A binder for this site has to meet two kinds of chemistry at once: a helical surface rich in aromatic and aliphatic side chains, and a neighbouring pair of strands carrying several arginines and lysines. The target is a PadR-family DNA-binding transcriptional regulator from Bacteroidota, and the binder is an 89-residue helical minibinder. All structures and outcomes here come from a structural model, so they are plausible predictions that no experiment has checked.

Target sequence: MYCFFMYICSMHSKELLKGTLSAIILNLLSENEKMYGYQMFQQVKELSDGKILLKDGSLYPALQKMTKNGLLSYKEEYIGKRVRKYYFLTTKGKMEKVRYLEELKDFLTTLNKLVFPEIKLA

Starting binder: GPQTQEYFRQLEALLAQLQALVEEAARDRSDAAGLRRRFDAIEARFGELARLARAQAEADGSSEDLIQIERIKFNFMMLDSQFEDILSQ

In silico complex, binder last:
């Protein structure tokens, strides 16, 4: 049902992306042991077929907030002479991921019933 | 403080120069060595100014300024990663 997400993102992307970005980051970091910011940008772009682009001003505040809340941590590592800040899930982040994703799924199911009663999410 | 705000202005100007260089590389990477030298020159200036800004923010005891320095450095790392991705094609 990517049309539903694309429609919402295209019309209210700033607020809706903020509401879902934590879940996206939690899932990315559960599928990949560690990632730096540009990797997250690239993977979201690829997984969404270019329909979700993490723009300046959205990714860093989310990473900072999640780190402050103890869901993420980071470590600096070198690729050649370049340094990368790699983010990874803490133990708390791994525990909270299931709850965050279940809450999002419930929200989307509820929203679909209220907005698109003739459309099924199967 | 006022000195840290001047450093931020210069750092943002360097980020703008870096963004322009990344866009140039995306259009034409035939002189990769020249592009890398220009990137490295901007990086060196950025690194020195970021170090000075951090030292001043610490002397000022300004947590707000330290947070802004980290935001600016994150934006640099995004551009650095994008540049390396372009030149690795």
């Amino acid at each position: 049902m990517y049309c539903f997400f694309m429609y919402i993102c295209s019309m209210h992307s700033k607020e809706l992306l903020k509401g879902t970005l934590s879940a996206i980051i939690l899932n990315l970091l559960s599928e990949n042991e560690k990632m730096y910011g540009y990797q997250m940008f690239q993977q979201v772009k690829e997984l969404s077929d270019g329909k979700i682009l993490l723009k300046d001003g959205s990714l860093y505040p989310a990473l900072q907030k999640m780190t402050k809340n103890g869901l993420l941590s980071y470590k600096e590592e070198y690729i050649g002479k370049r340094v990368r800040k790699y983010y990874f899930l803490t133990t708390k982040g791994k525990m909270e991921k299931v709850r965050y994703l279940e809450e999002l799924k419930d929200f989307l199911t509820t929203l679909n019933k209220l907005v698109f009663p003739e459309i099924k999410l199967a | 403080g006022p000195q840290t705000q001047e450093y931020f202005r210069q750092l943002e100007a360097l980020l703008a120069q870096l963004q322009a260089l990344v866009e140039e590389a995306a259009r034409d990477r035939s002189d990769a060595a020249g592009l890398r030298r220009r990137f490295d020159a901007i990086e060196a200036r950025f690194g020195e100014l970021a170090r000075l800004a951090r030292a001043q923010a610490e002397a000022d005891g300004s947590s707000e300024d330290l947070i802004q320095i980290e935001r600016i450095k994150f934006n640099f790392m995004m551009l650095d990663s994008q540049f390396e991705d372009i030149l690795s094609q």

The binder's third helix lies against the target's Y38, F41, L59, Y60 and L63, while acidic residues from its second and third helices reach the target's R82 and R84. Mutations always refer to the binder, and each trial is compared with the baseline, the best design up to that point.

Trial 1 is D80→E/S81→T, in the third helix. D80 forms salt bridges with the target's R82 and R84, and S81 rests against the target's Y38. The pair ranks far worse, and the model no longer places the binder reliably. A longer acid could misalign the bridges, or threonine's extra methyl could crowd the tyrosine, but the two effects cannot be separated.

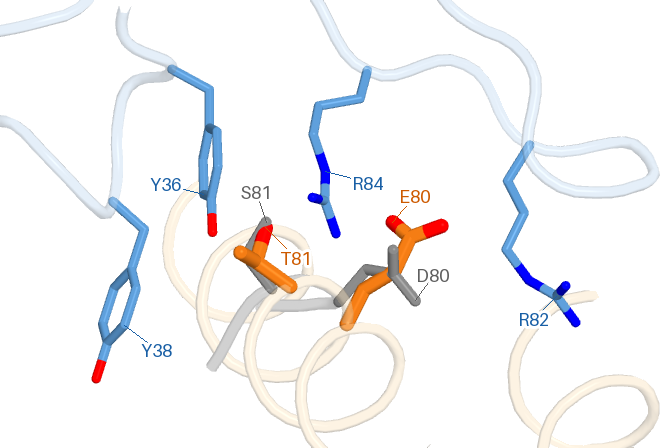
D80→E/S81→T with target Y36, Y38, R82 and R84; in the close-ups, old side chains are gray, new ones orange and target residues blue. Only one of the repeated predictions is pictured each time, with dashes for its possible hydrogen bonds; the description keeps to bonds found in a majority of the models.

Trial 2 makes E70→K, also in the third helix, where the glutamate only grazes the target's Y60 and K85. This is expected to hurt badly, and no dependable complex emerges. Such light contact hardly explains the loss, though a new positive charge near the target's K85 may be repelled.

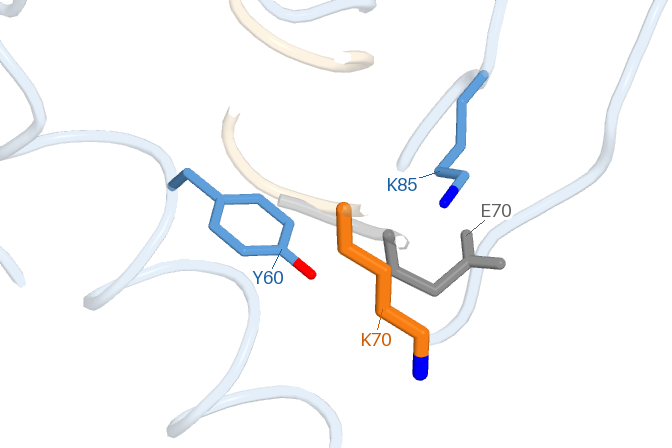
E70→K beside target Y60 and K85.

Trial 3 combines F74→Y/Q82→M. F74 nestles among the target's L59, Y60 and L63, and the binder's Q82 leans on the target's Y38. The variant ranks far worse, with its placement uncertain. Burying a hydroxyl among nonpolar side chains could be costly, although the methionine may contribute too.

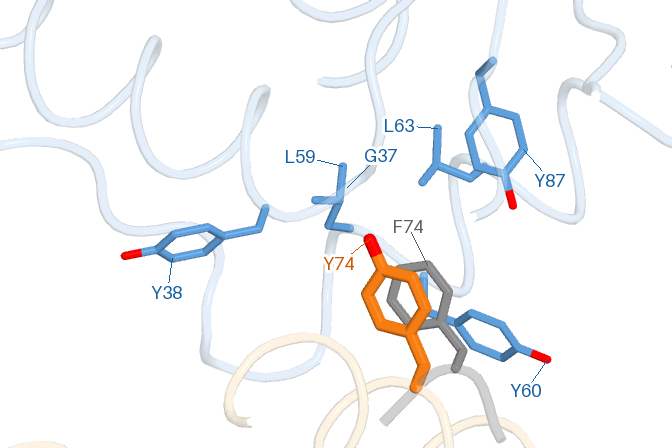
F74→Y with target G37, Y38, L59, Y60, L63 and Y87.

Trial 4 tries S81→P at the serine touching the target's Y38. Binding is predicted to be much weaker, and the model cannot settle on an arrangement. Proline lacks the backbone NH that a helix needs for hydrogen bonding, so it probably distorts the binder right at the interface.

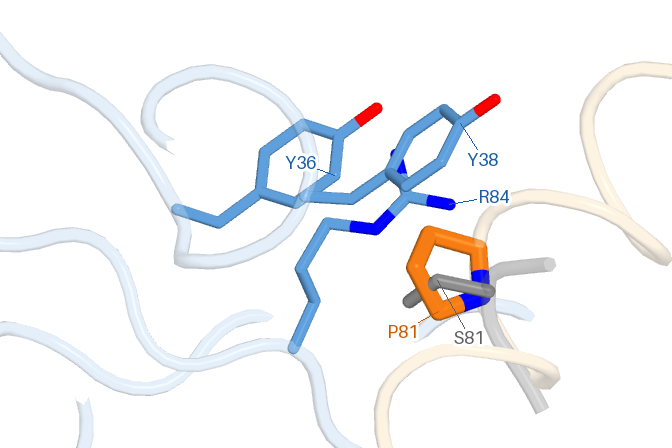
S81→P near target Y36, Y38 and R84.

In trial 5, F74→M alone replaces the ring lying against the target's L59, Y60 and L63. It ranks far worse, and no trustworthy binding mode remains. Methionine is also hydrophobic, which suggests that this spot needs the shape and rigidity of the ring as well.

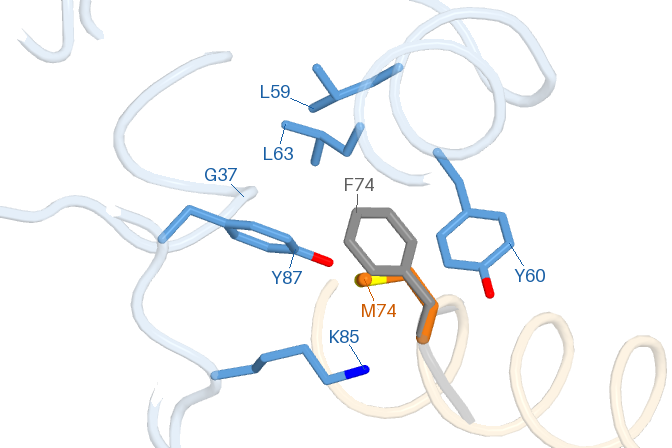
F74→M, laid onto the earlier design's pose, with target G37, L59, Y60 and L63.

Trial 6 introduces M77→D in the third helix, where methionine merely brushes the target's V83 and K85. This is expected to help a great deal. The aspartate lies against the target's R84 and forms a salt bridge with it, so an underused hydrophobic group gives way to a charge that likely suits the basic strand. Elsewhere, the binder's F74 gains contact with target G37 and its E43 with target R82. The binder's E84 loses its bridge to that arginine, and its E70 comes close to the like-charged target E76. M77→D is carried forward in the new baseline.

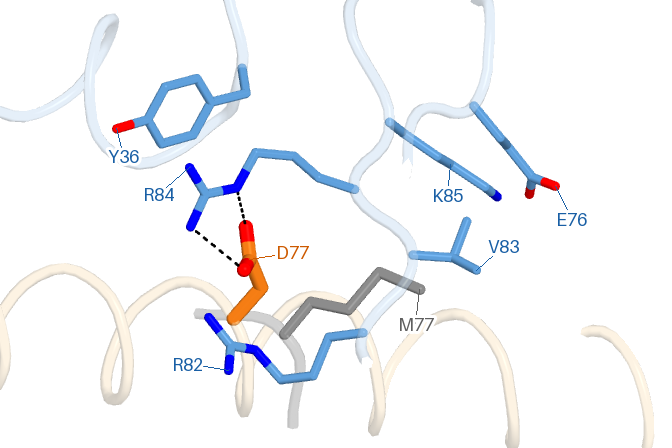
M77→D with target R82, V83, R84 and K85.

Trial 7 pairs N75→R/Q82→M. N75, in the third helix, has no lasting target contact, while in this baseline Q82 touches the target's Y38 and hydrogen-bonds to its K55. The result ranks worse. R75 makes a salt bridge with target D56, and M82 keeps the tyrosine contact but loses the hydrogen bond. The binder's D77 also sits less closely against target R84, so the new bridge may not repay what is given up.

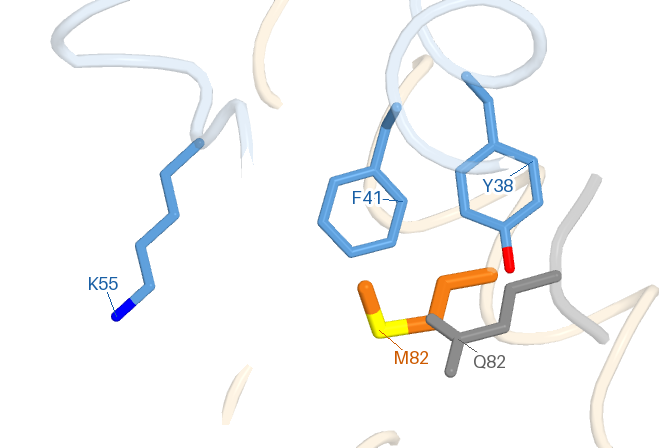
Q82→M with target Y38, F41 and K55.

Trial 8 is F74→K/D80→A. F74 now contacts the target's G37, L59, Y60 and L63, and D80 bridges to the target's R82. The design is predicted to bind much more weakly and has no well-defined position on the target. A charge in the nonpolar patch is the natural suspect, given the earlier results at 74, but the alanine's share is unknown.

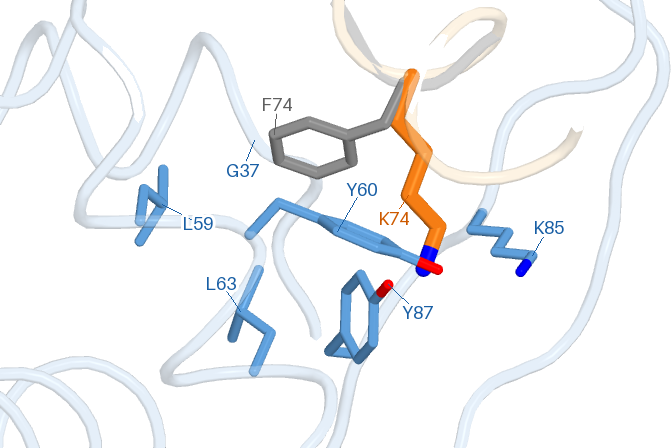
F74→K, laid onto the earlier design's pose, with target G37, L59, Y60 and L63.

Trial 9 tests I67→E/Q82→M. I67, in the third helix, skims the target's Y60 and Q64, and Q82 has its contacts with target Y38 and K55. The ranking is about the same, so the baseline stays. E67 hydrogen-bonds to target Q64, while M82 again touches the tyrosine without bonding to the lysine. The gain and loss may cancel, or both may be minor.

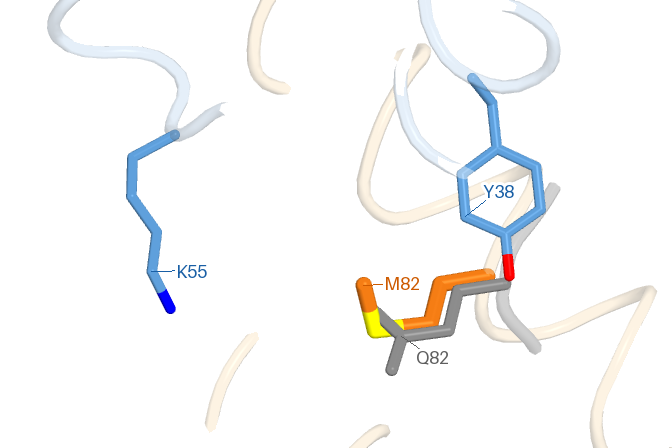
Q82→M beside target Y38 and K55.

Trial 10 makes A44→D/N75→R, in the second and third helices respectively. Neither original residue touches the target consistently. Predicted binding is essentially unchanged, and neither mutation is kept. D44 just reaches the target's K81, and R75 again bridges to the target's D56. These may be exposed positions, where competition from water leaves ion pairs with little net benefit.

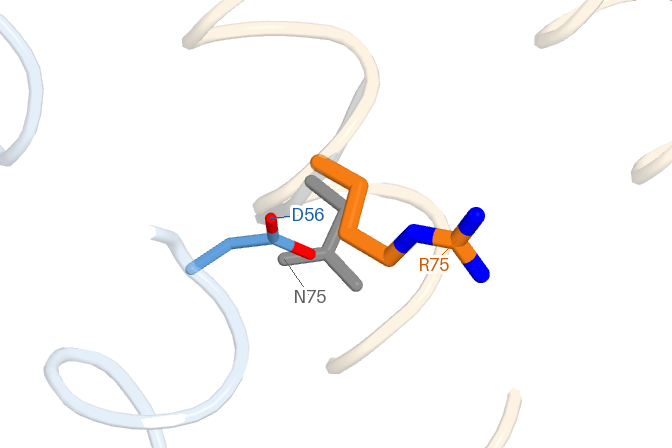
N75→R next to target D56.

Trial 11 brings I67→L/M78→R. I67 is in marginal contact with the target's Y60 and Q64, whereas M78, in the third helix, lies against the target's G37, Y38 and F41. The combination is expected to hurt severely, and the model loses any clear docking. Arginine in that aromatic patch seems a likelier cause than the conservative swap at 67, though neither is tested alone.

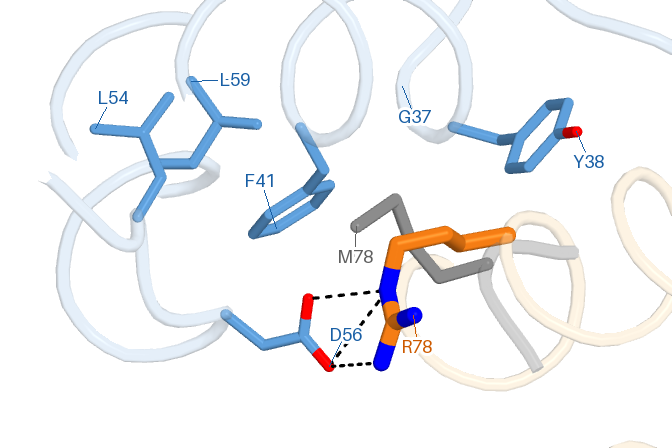
M78→R with target G37, Y38, F41, L54, D56 and L59.

Trial 12, R71→I, changes a third-helix arginine that rests on the target's Y60. It ranks worse. Isoleucine still touches the tyrosine and nothing else shifts, so the contacts do not explain the drop. One possibility is that arginine's long chain and flat, charged tip suit an aromatic face better than a short, branched group.

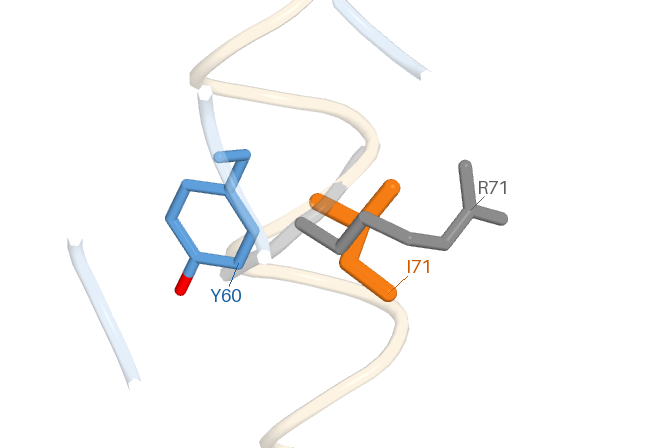
R71→I against target Y60.

Trial 13 is Q19→L/M78→E. Q19, in the first helix, only grazes the target's K55, and M78 covers the target's G37, Y38 and F41. Much weaker binding is predicted, with no reliable complex to inspect. Variants carrying either charge at 78 have now fared poorly, which suggests a need for a nonpolar group, although each had a second mutation.

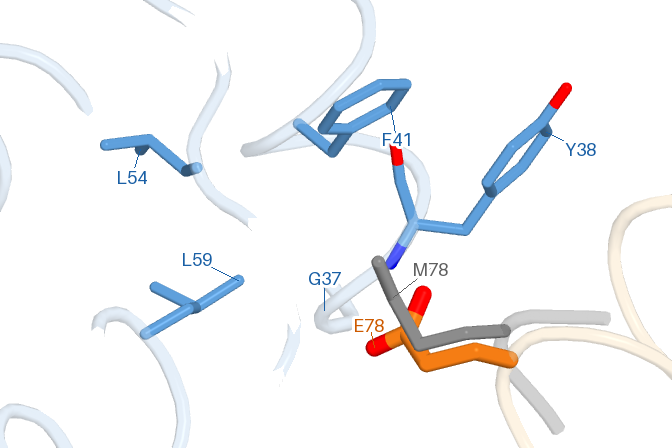
M78→E with target G37, Y38, F41, L54 and L59.

Trial 14 takes N75→R by itself, replacing the asparagine that has no regular partner on the target. It ranks worse. R75 bridges to target D56 once more, but the binder's D77 loses its contact and salt bridge with target R84. Around target R82, the binder's F39 and D40 gain contacts while its R36 brings a like charge close. Reaching D56 may shift the binder at D77's expense. That is not inevitable, since D77 keeps its contacts in trial 10, but none of these R75 variants improves on the baseline.

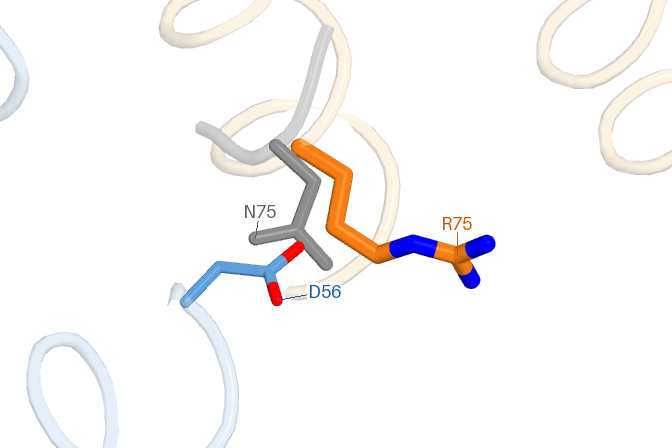
N75→R with target D56.

Trial 15 puts F74→I at the ring contacting the target's G37, L59, Y60 and L63. This is expected to hurt greatly, and the binder's position becomes uncertain. As with methionine, hydrophobicity alone appears insufficient: a smaller, branched side chain probably cannot fill the space that the flat ring occupies.

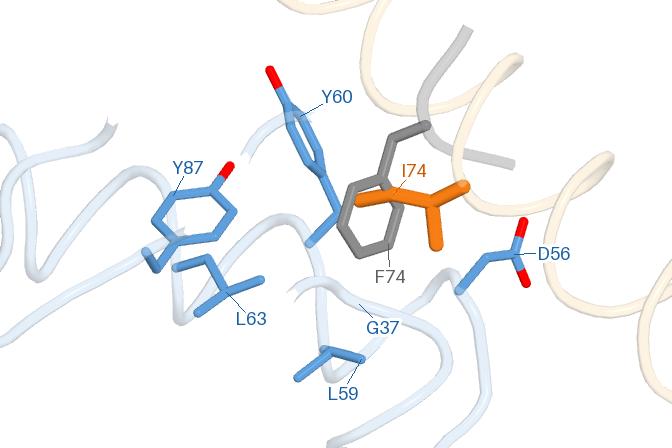
F74→I with target G37, L59, Y60 and L63.

Trial 16 combines M78→F/D80→A. M78 lies against the target's G37, Y38 and F41, and D80 touches and bridges to the target's R82. The variant is predicted to bind much more tightly. F78 meets the same target residues as methionine did, plausibly with a broader, stiffer surface that suits the aromatic rings. A80 still touches target R82, and although its bridge is gone, the binder's E84 regains one and D77 moves against that arginine. The binder's E43 shifts its close contact to target K81. Neither mutation can take the credit alone, and both enter the new baseline.

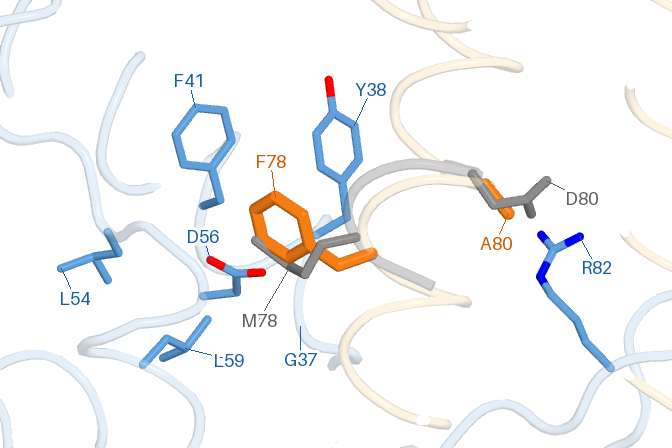
M78→F/D80→A with target G37, Y38, F41 and R82.

Trial 17 tries I67→S at the isoleucine that skims the target's Y60 and Q64. It ranks about the same and is not carried forward. Serine makes similarly faint contact, consistent with a rim position where size and polarity matter little.

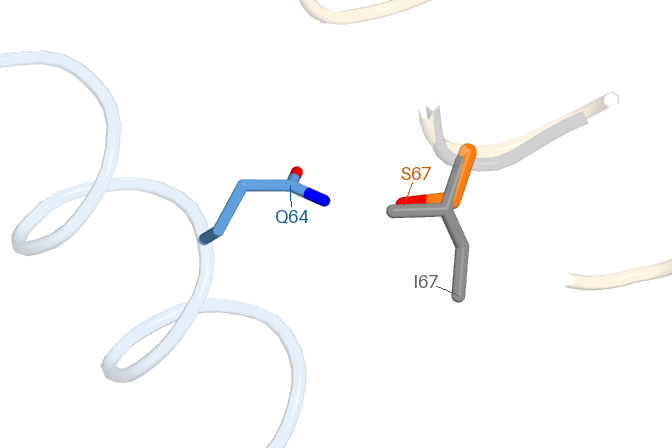
I67→S near target Q64.

Trial 18, F76→M, alters a third-helix ring that leans on the target's R82. Little change in binding is expected, and the baseline is retained. Methionine hardly reaches the arginine, so this particular aromatic contact appears to contribute little.

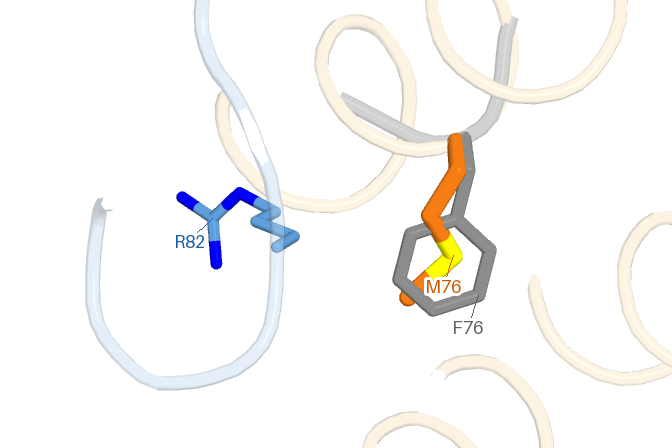
F76→M beside target R82.

Trial 19 is E43→F/F78→A. E43, in the second helix, touches the target's K81 and bridges to its R82, while F78 covers the target's G37, Y38 and F41. The pair ranks far worse, leaving no credible docked structure, and is dropped. Alanine would leave the aromatic patch largely unfilled and phenylalanine cannot form the salt bridge, so either loss or both could be responsible.

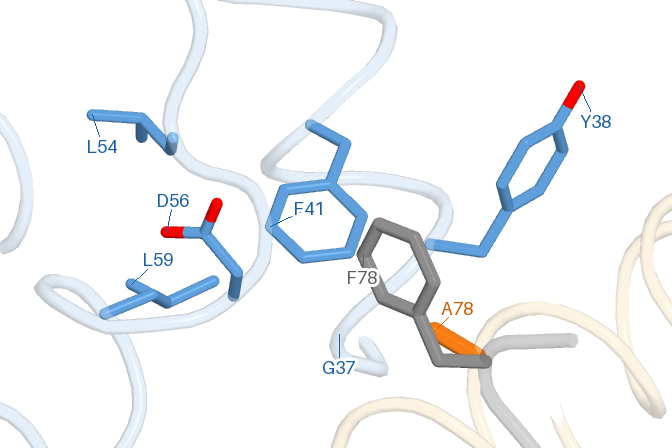
F78→A with target G37, Y38, F41, L54, D56 and L59.

The best design overall is the one from trial 16, carrying M77→D/M78→F/D80→A. It ranks far better than the start, and its interface is modelled with confidence.

Final binder: GPQTQEYFRQLEALLAQLQALVEEAARDRSDAAGLRRRFDAIEARFGELARLARAQAEADGSSEDLIQIERIKFNFDFLASQFEDILSQ

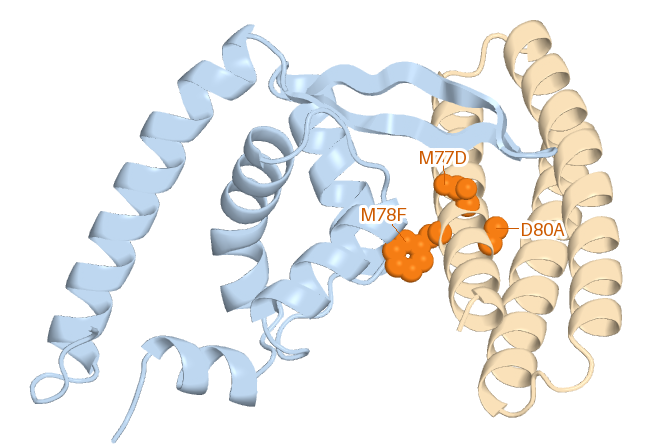
The whole final complex, with the target pale blue, the binder pale orange and the side chains that differ from the start as orange spheres.

The predictions favor a binder whose third helix presents two phenylalanines to the target's helical surface. Binder F74, against target G37, L59, Y60 and L63, looks the most exacting, since even methionine and isoleucine do poorly there. Position 78, against target G37, Y38 and F41, appears to want a large nonpolar side chain, with phenylalanine favored in combination with A80. Nearby, the binder's R71 is preferred to isoleucine on target Y60, and its S81, Q82 and D85 surround target Y38, with hydrogen bonds from S81 to target R84 and from D85 to target Y38 and Q42.

Along the basic strands, the predictions favor well-placed acids. Binder D77, which ends up bridging target R82 and R84, is the clearest single gain. The binder's E43 and E84 also pair with target R82, and its E70 with target K85, while the acid at 80 is dispensable alongside F78. Binder positions 67 and 76 seem tolerant. The predictions argue against charges or small side chains at 74 and 78, lysine at 70, proline at 81, and arginine at 75, whose extra salt bridge brings no computed gain.